# Substitutions in a minibinder against a peptidyl-prolyl cis-trans isomerase

The target is a peptidyl-prolyl cis-trans isomerase from Basidiomycota.

Target sequence: MATPSDQPNCFFEVNIGKEKAGKIVIKLYDEVVPKTAANFRALCTGKKVDGETLPKDFGYQGTSFHRVIPGFMIQGGDFERGDGTGGQSIYGSKFDDENFKRKHDKPGLLSSANAGPNTNGSQFFITTAEKCEWLDGKHVVFGEVMEGMDVVQAIEKVGSKDGKVPSDKKPVVTKCGTVE

Starting binder sequence: MITIKREEENVYSFEFKTKSGQIITAYVFEIDGEPVVSNDQVLKPEDKKEVEELREELIELYKKLIN

Modelled complex:
């Protein structure tokens, strides 16, 4: 494999309920966490870096932000069940924590959701809190929002302290990929 | 059995095992002065309701710990 370098940013186009909310552009930390970044990018494009096409419905297109806690984070990426119980990685159902070099120290960070050590799949969250230090060393931080924090905040507003989102305001990724 | 750990001055973790055997760590902290339970790990389908039902108990334990 070639040494990671600046690879294209990812994007999500998002509707909240029936209304277009806008576009989120995401930079991935390829030089810090290349394996974790490659998984996320492939789930955005539907293709691995080697050109292999992922199965139908294996990726972020059409998925929702199913768990949203205002003041904390927005969580999505469960393309399997849409409720926090599913999702897979391009490497198998789960893959190891690559490293914990980046910390949860500002809003707009992408971090991997998991079911404990070395259980990364497709689910991720985007932080909206100023910092979440208790998550450091437990969740792999692998990217950050470059554009569209206003869209992230619009998603954030439809959540609740228990993380539930009203069905008529469900945020949905209508299109995703890499920025050309 | 719930194992309690103080992570930071106002952040507590609560570790427990579900009936399916999944080990859950839930964090309780405050947003705008109100307790919030962060049990946002990837859950097995059979554990969702069990974990959800514990939320209020974890909040009550947290309130006693910070007073």
């Amino acid at each position: 494999m070639a040494t990671p370098s600046d690879q294209p940013n990812c994007f999500f186009e998002v509707n909240i309920g029936k209304e277009k909310a806008g576009k989120i552009v995401i930079k991935l930390y390829d030089e810090v966490v290349p394996k974790t970044a490659a998984n996320f990018r492939a789930l955005c494009t539907g293709k691995k870096v080697d050109g292999e096409t992922l199965p139908k419905d294996f990726g972020y297109q059409g998925t929702s932000f199913h768990r949203v806690i205002p003041g904390f984070m927005i969580q999505g990426g469960d393309f399997e069940r849409g409720d926090g119980t599913g999702g897979q990685s391009i490497y198998g159902s789960k893959f190891d924590d690559e490293n914990f070099k980046r910390k949860h120290d500002k809003p707009g960070l992408l971090s991997s959701a998991n079911a404990g050590p070395n259980t990364n799949g497709s689910q991720f969250f985007i932080t909206t809190a100023e910092k979440c230090e208790w998550l450091d060393g437990k969740h792999v931080v692998f990217g950050e929002v470059m554009e569209g924090m206003d869209v992230v905040q619009a998603i954030e507003k439809v959540g609740s302290k228990d993380g539930k989102v009203p069905s008529d305001k469900k945020p949905v990724v209508t299109k995703c990929g890499t920025v050309e | 059995m719930i194992t309690i750990k103080r992570e930071e001055e106002n952040v507590y973790s609560f570790e427990f095992k579900t009936k399916s055997g999944q080990i859950i760590t839930a964090y309780v902290f405050e947003i705008d002065g109100e307790p919030v339970v962060s049990n946002d790990q990837v859950l097995k389908p059979e554990d969702k309701k069990e974990v959800e039902e514990l939320r209020e108990e974890l909040i009550e334990l947290y309130k006693k710990l910070i007073n």

All structures here are computer models, and every effect on binding is a prediction that no experiment has checked.

1. What happens when S38V puts a valine on the binder's fourth strand? Predicted affinity falls, so the starting design remains the current lead. Serine rests against the target's F72, and valine does too, while the binder's E8 gains a contact with the target's W134. A more hydrophobic residue might seem a natural partner for an aromatic ring, but the branched side chain may be too bulky for this spot.

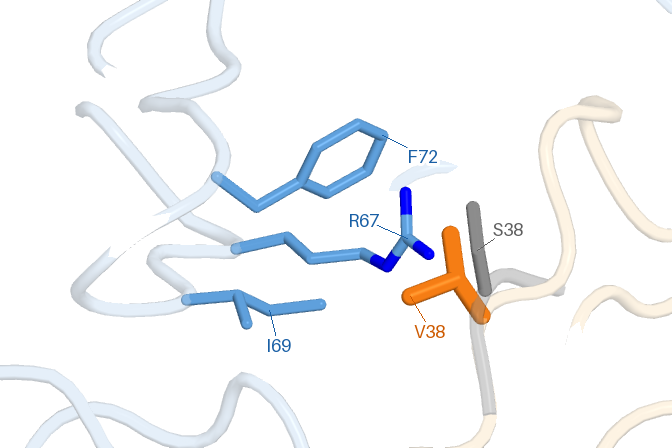
S38V is shown with the old side chain in gray, the new one in orange, and target residues R67, I69 and F72 in blue. Throughout, dashed lines are the polar contacts of just the one model drawn; only those that persist from model to model count as bonds in the text.

2. How does the binder respond to an aromatic ring in its loop, through L43Y? The substitution is predicted to be harmful. Tyrosine keeps leucine's backbone hydrogen bond to the target's G84 and adds contact with neighboring T85. Elsewhere, however, the binder's R55 leaves the target's D162 and approaches the target's R67. Repulsion between these arginines may outweigh whatever the ring adds.

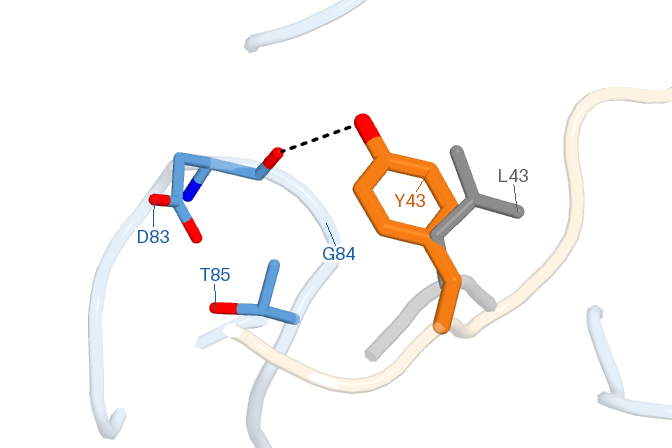
L43Y is shown beside target residues D83, G84 and T85.

3. Does it matter if E8Q removes a negative charge from the binder's first strand? The change is predicted to be harmless, but it brings no gain and is not kept. Glutamate sits near the target's E133, which is also negative, whereas glutamine only grazes E133 and adjacent W134. The apparent repulsion probably costs little to begin with.

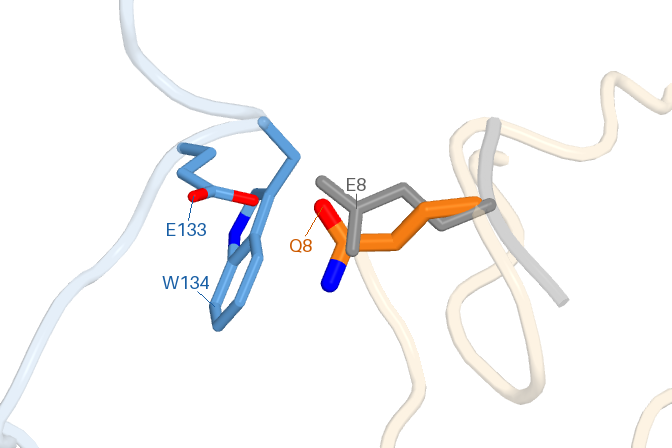
E8Q appears with target residues E133 and W134.

4. What does an added hydroxyl do in F29Y, on the binder's third strand? It lowers predicted affinity. Both rings lie against the target's F72 and W134, and a polar group may be unwelcome between these hydrophobic partners. The binder's R55 also shifts from the target's D162 toward its R67, as it does with L43Y, so the cost may not be entirely local.

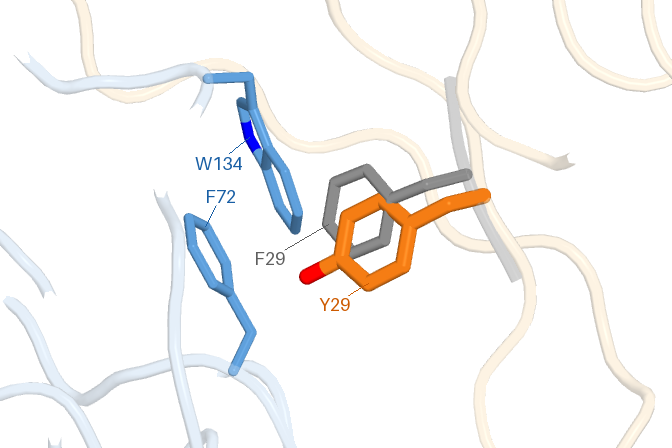
F29Y is drawn with target residues F72 and W134.

5. How does D40T fare, exchanging an aspartate in the binder's loop for a neutral threonine? Predicted affinity is about the same, and the current lead stands. Aspartate forms a salt bridge with the target's R67. Threonine gives this up, but touches the target's F72 and F125 and hydrogen bonds to its H139. The new interactions seem to repay the loss of the old one.

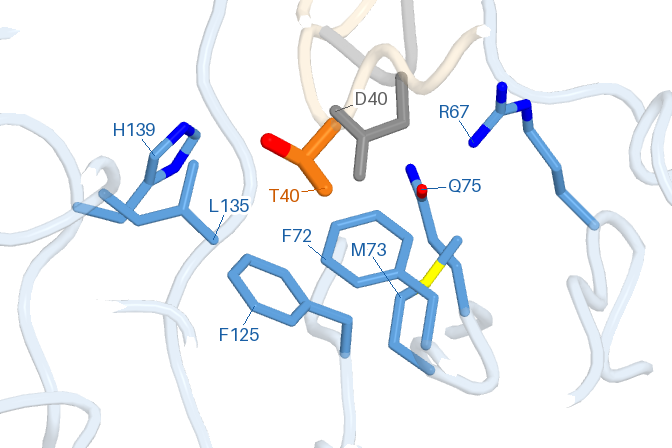
D40T is shown among target residues including R67, F72, F125 and H139.

6. What follows when V36E places a charge on the binder's fourth strand? Predicted affinity falls sharply. Valine nestles against the target's I69 and K161, but the variant cannot be placed reliably on the target, so its contacts are unknown. Although a nearby lysine could attract glutamate, a plausible reading is that this position needs a nonpolar surface to meet the isoleucine.

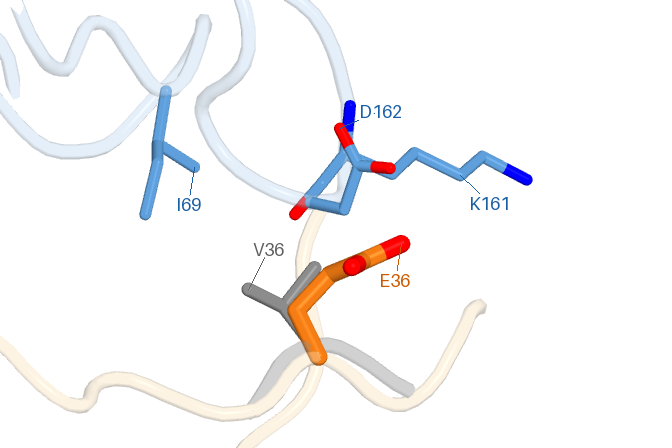
V36E appears with target residues I69, K161 and D162.

7. What is the effect of a larger, aromatic side chain on the binder's third strand, as in I31Y? This variant is predicted to be very harmful. Isoleucine contacts the target's G71 and has a backbone hydrogen bond with its K161. Tyrosine reaches the target's P70 as well as G71, but that bond disappears, as does the contact between binder R55 and target D162. Binder residues V37, D40 and K48 gain contacts without rescuing the variant, which suggests that the ring nudges the binder into a poorer fit.

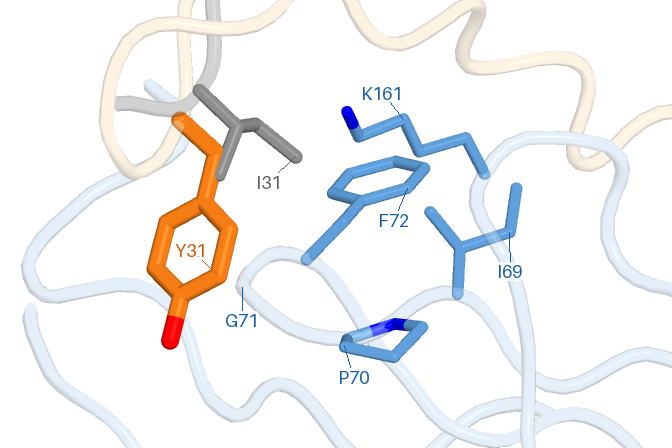
I31Y is shown near target residues including P70, G71 and K161.

8. And Q22L, which makes another residue of the binder's third strand hydrophobic? Predicted affinity falls steeply. Glutamine and leucine alike scarcely reach the target's A115. In the binder's loop, Q41 gains a backbone hydrogen bond with target N114, while V42 loses touch with target A113. These modest shifts do not explain so large an effect.

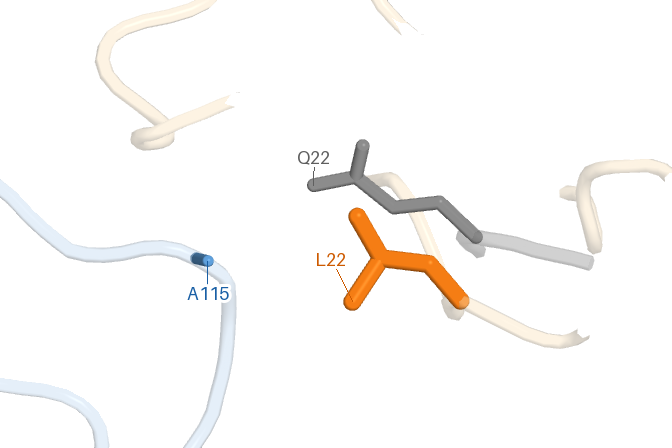
Q22L is drawn with target residue A115.

9. What if D40K reverses a charge in the binder's loop? The reversal is predicted to be harmful. Lysine loses the salt bridge to the target's R67 and instead lies along its F72, F125 and H139. Threonine also loses that bridge, at no net cost, so the loss alone is an incomplete explanation. Lysine lacks threonine's hydrogen bond to H139, and its positive charge may sit poorly in an aromatic pocket near an arginine.

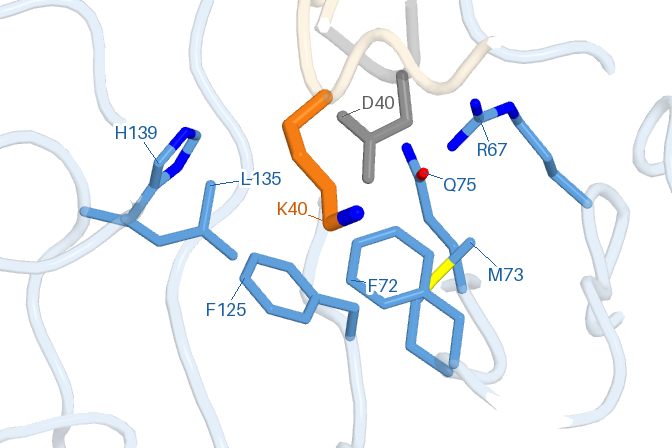
D40K appears among target residues including R67, F72, F125 and H139.

10. How does the same binder loop take the much larger side chain of V42W? Predicted affinity falls. Valine fits against the target's T85, A113, N114 and Q123, with a hydrogen bond from its backbone to that of N114. Tryptophan still touches N114, but otherwise meets the target's G87, K94, A115 and G121, and the hydrogen bond is gone. The ring probably cannot fit where valine sits.

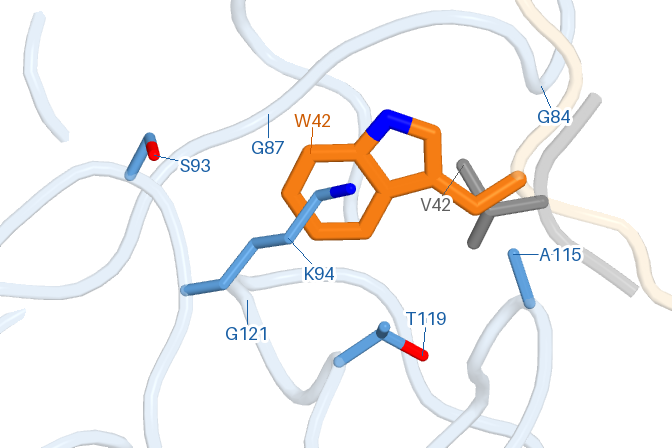
V42W is shown with target residues including G87, K94, A115 and G121.

11. Does a nonpolar residue on the binder's first strand, introduced by E8V, make a difference? Predicted affinity hardly moves, and the substitution is not carried forward. Valine replaces the like-charge encounter with the target's E133 by a simple contact, and the binder's Q41 gains interactions with the target's Q75. Together with E8Q, this suggests that position 8 is tolerant.

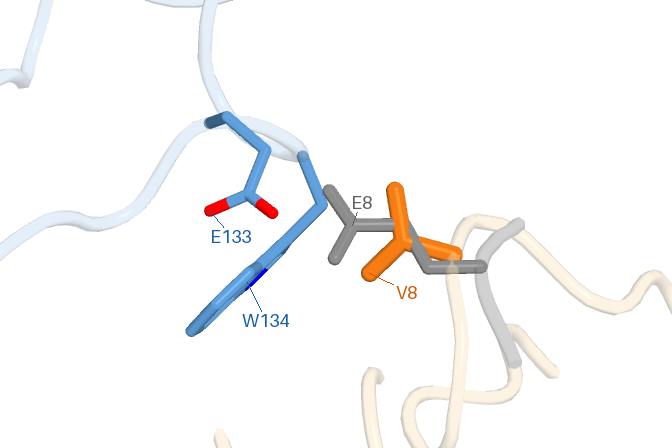
E8V is drawn beside target residues E133 and W134.

12. What comes of E34H, on the binder's fourth strand? It is predicted to be harmful. Glutamate only brushes the target's K161, while histidine makes fuller contact with it. Opposite charges attract even without close contact, so a mostly neutral histidine may give up more in attraction than it gains by touching the lysine.

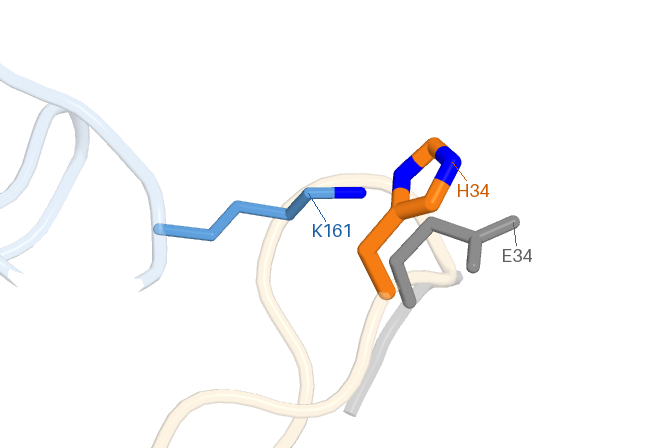
E34H appears with target residue K161.

13. What happens when Y27L trades an aromatic side chain for an aliphatic one on the binder's third strand? There is a large fall in predicted affinity. Tyrosine lies against the target's W134 and L135 and hydrogen bonds to its K138. Leucine retains only the W134 contact, and a new one between binder I31 and target F72 does not compensate. Hydrophobicity alone seems insufficient here without tyrosine's reach.

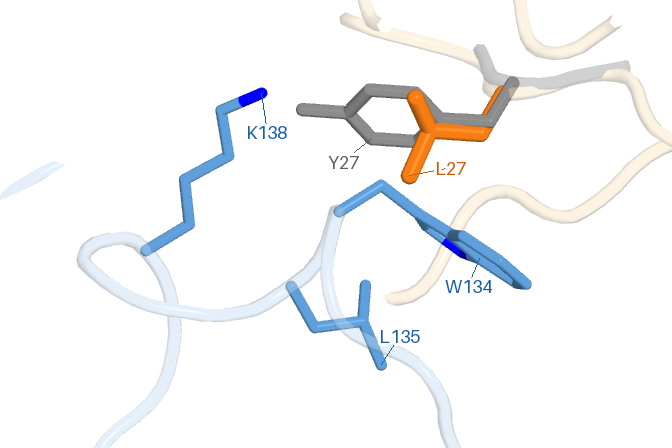
Y27L is shown with target residues W134, L135 and K138.

14. And if Y27G removes that binder side chain altogether? This too is predicted to be very harmful. Glycine hardly meets the target's W134, and the binder's E7 loses its salt bridge with target K138. Binder residues E8, T25 and S38 find new interactions with the target's K131, K138 and W134, respectively, but these apparently cannot replace the ring. Glycine's flexibility may also weaken the strand.

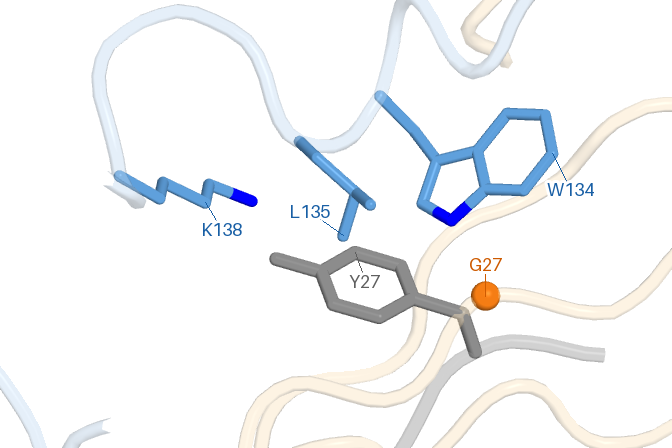
Y27G is drawn with target residues W134, L135 and K138.

15. What does L43E do by bringing a negative charge into the binder's loop? Predicted affinity rises sharply, and this variant becomes the current lead. Leucine's contact is a backbone hydrogen bond to the target's G84, whereas glutamate forms a salt bridge with the target's K94 and touches its A115. The backbone bond to target N114 passes from binder V42 to Q41, and binder D40 also reaches A115. Meanwhile V42 leaves target A113, and binder Y27 loses its hydrogen bond to target K138. Since tyrosine at position 43 lowers predicted affinity, the gain likely comes from the charge pairing and the loop's new fit.

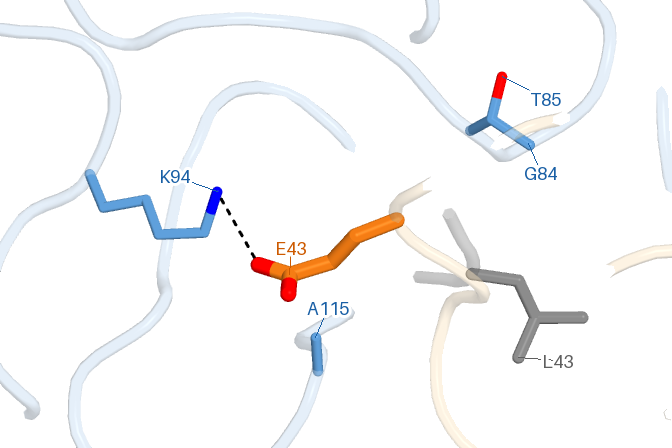
L43E appears with target residues G84, T85, K94 and A115.

16. With L43E in place, how does V11F on the binder's second strand fare? Predicted affinity falls relative to the current lead, so valine stays. Either residue contacts the target's W134, but with phenylalanine the binder's E7 loses its salt bridge to target K138 and the binder's Y27 parts from target L135. Although binder V42 gains contact with target T85, the larger ring seems to disturb useful neighbors.

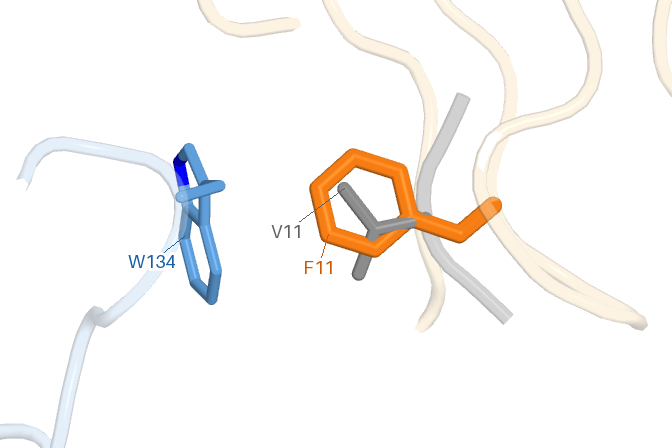
V11F is shown beside target residue W134.

17. What results when S38A removes a hydroxyl from the fourth strand of the current lead? The substitution is predicted to be helpful, and it is kept. In the L43E background, serine hydrogen bonds to the target's R67 and touches its F72, while alanine keeps only the F72 contact. That hydrogen bond may not repay the cost of taking the hydroxyl out of water. Given the result for valine, albeit in the starting design, the position appears to suit a side chain that is both nonpolar and very small.

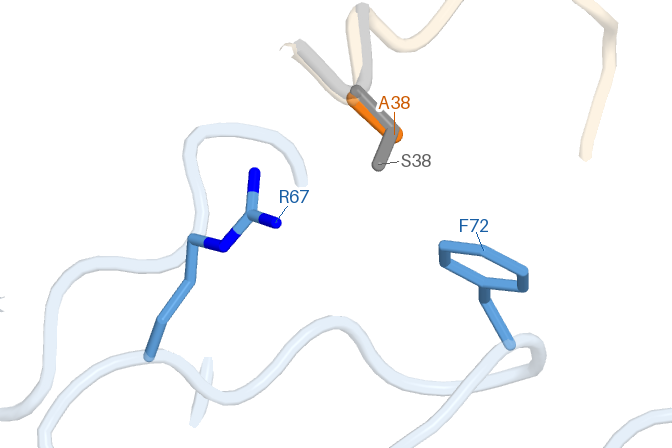
S38A is drawn with target residues R67 and F72.

The best design overall carries L43E and S38A. Its predicted affinity is far above that of the starting design, and its interface is modeled with confidence.

Final binder sequence: MITIKREEENVYSFEFKTKSGQIITAYVFEIDGEPVVANDQVEKPEDKKEVEELREELIELYKKLIN

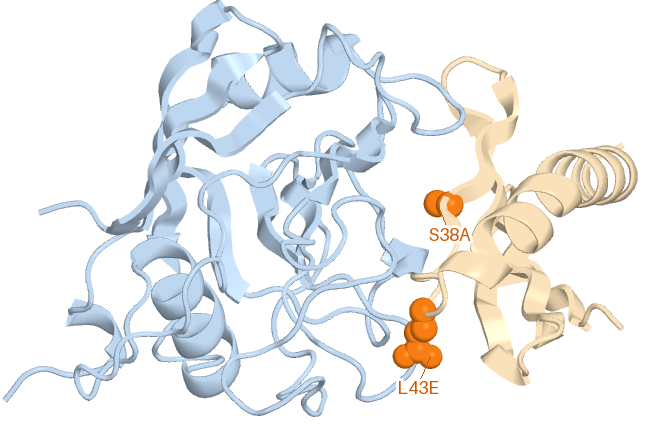
The whole final complex is shown with the target in pale blue, the binder in pale orange, and the side chains that differ from the start as orange spheres.

What, then, does this target want from a binder? The predictions favor a closely fitted hydrophobic face over the target's F72, W134 and L135. On the binder, that means tyrosine at 27, phenylalanine at 29, a compact valine at 11 and a small alanine at 38. Beside them, binder I31 and V36 supply aliphatic contacts to the target's G71 and K161.

Around this face, the predictions favor complementary charges, above all a binder glutamate at 43 facing the target's K94. The final model also pairs binder E34 with target K161, and likewise binder E7, K48 and E52 with target K138, D83 and K164, although no variant tests those last positions directly. In the binder's loop, valine is preferred to tryptophan at 42, and position 40 accepts aspartate or threonine. Position 8 tolerates glutamate, glutamine or valine.

The predictions argue against shrinking the binder's Y27, putting a negative charge at 36 or a positive one at 40, adding a hydroxyl at 29, or exchanging E34 for histidine. They also favor keeping Q22, for reasons the contacts leave unclear. Extra bulk at binder positions 11, 31, 38 and 42, or a tyrosine at 43, lowers predicted affinity even where it creates new contacts.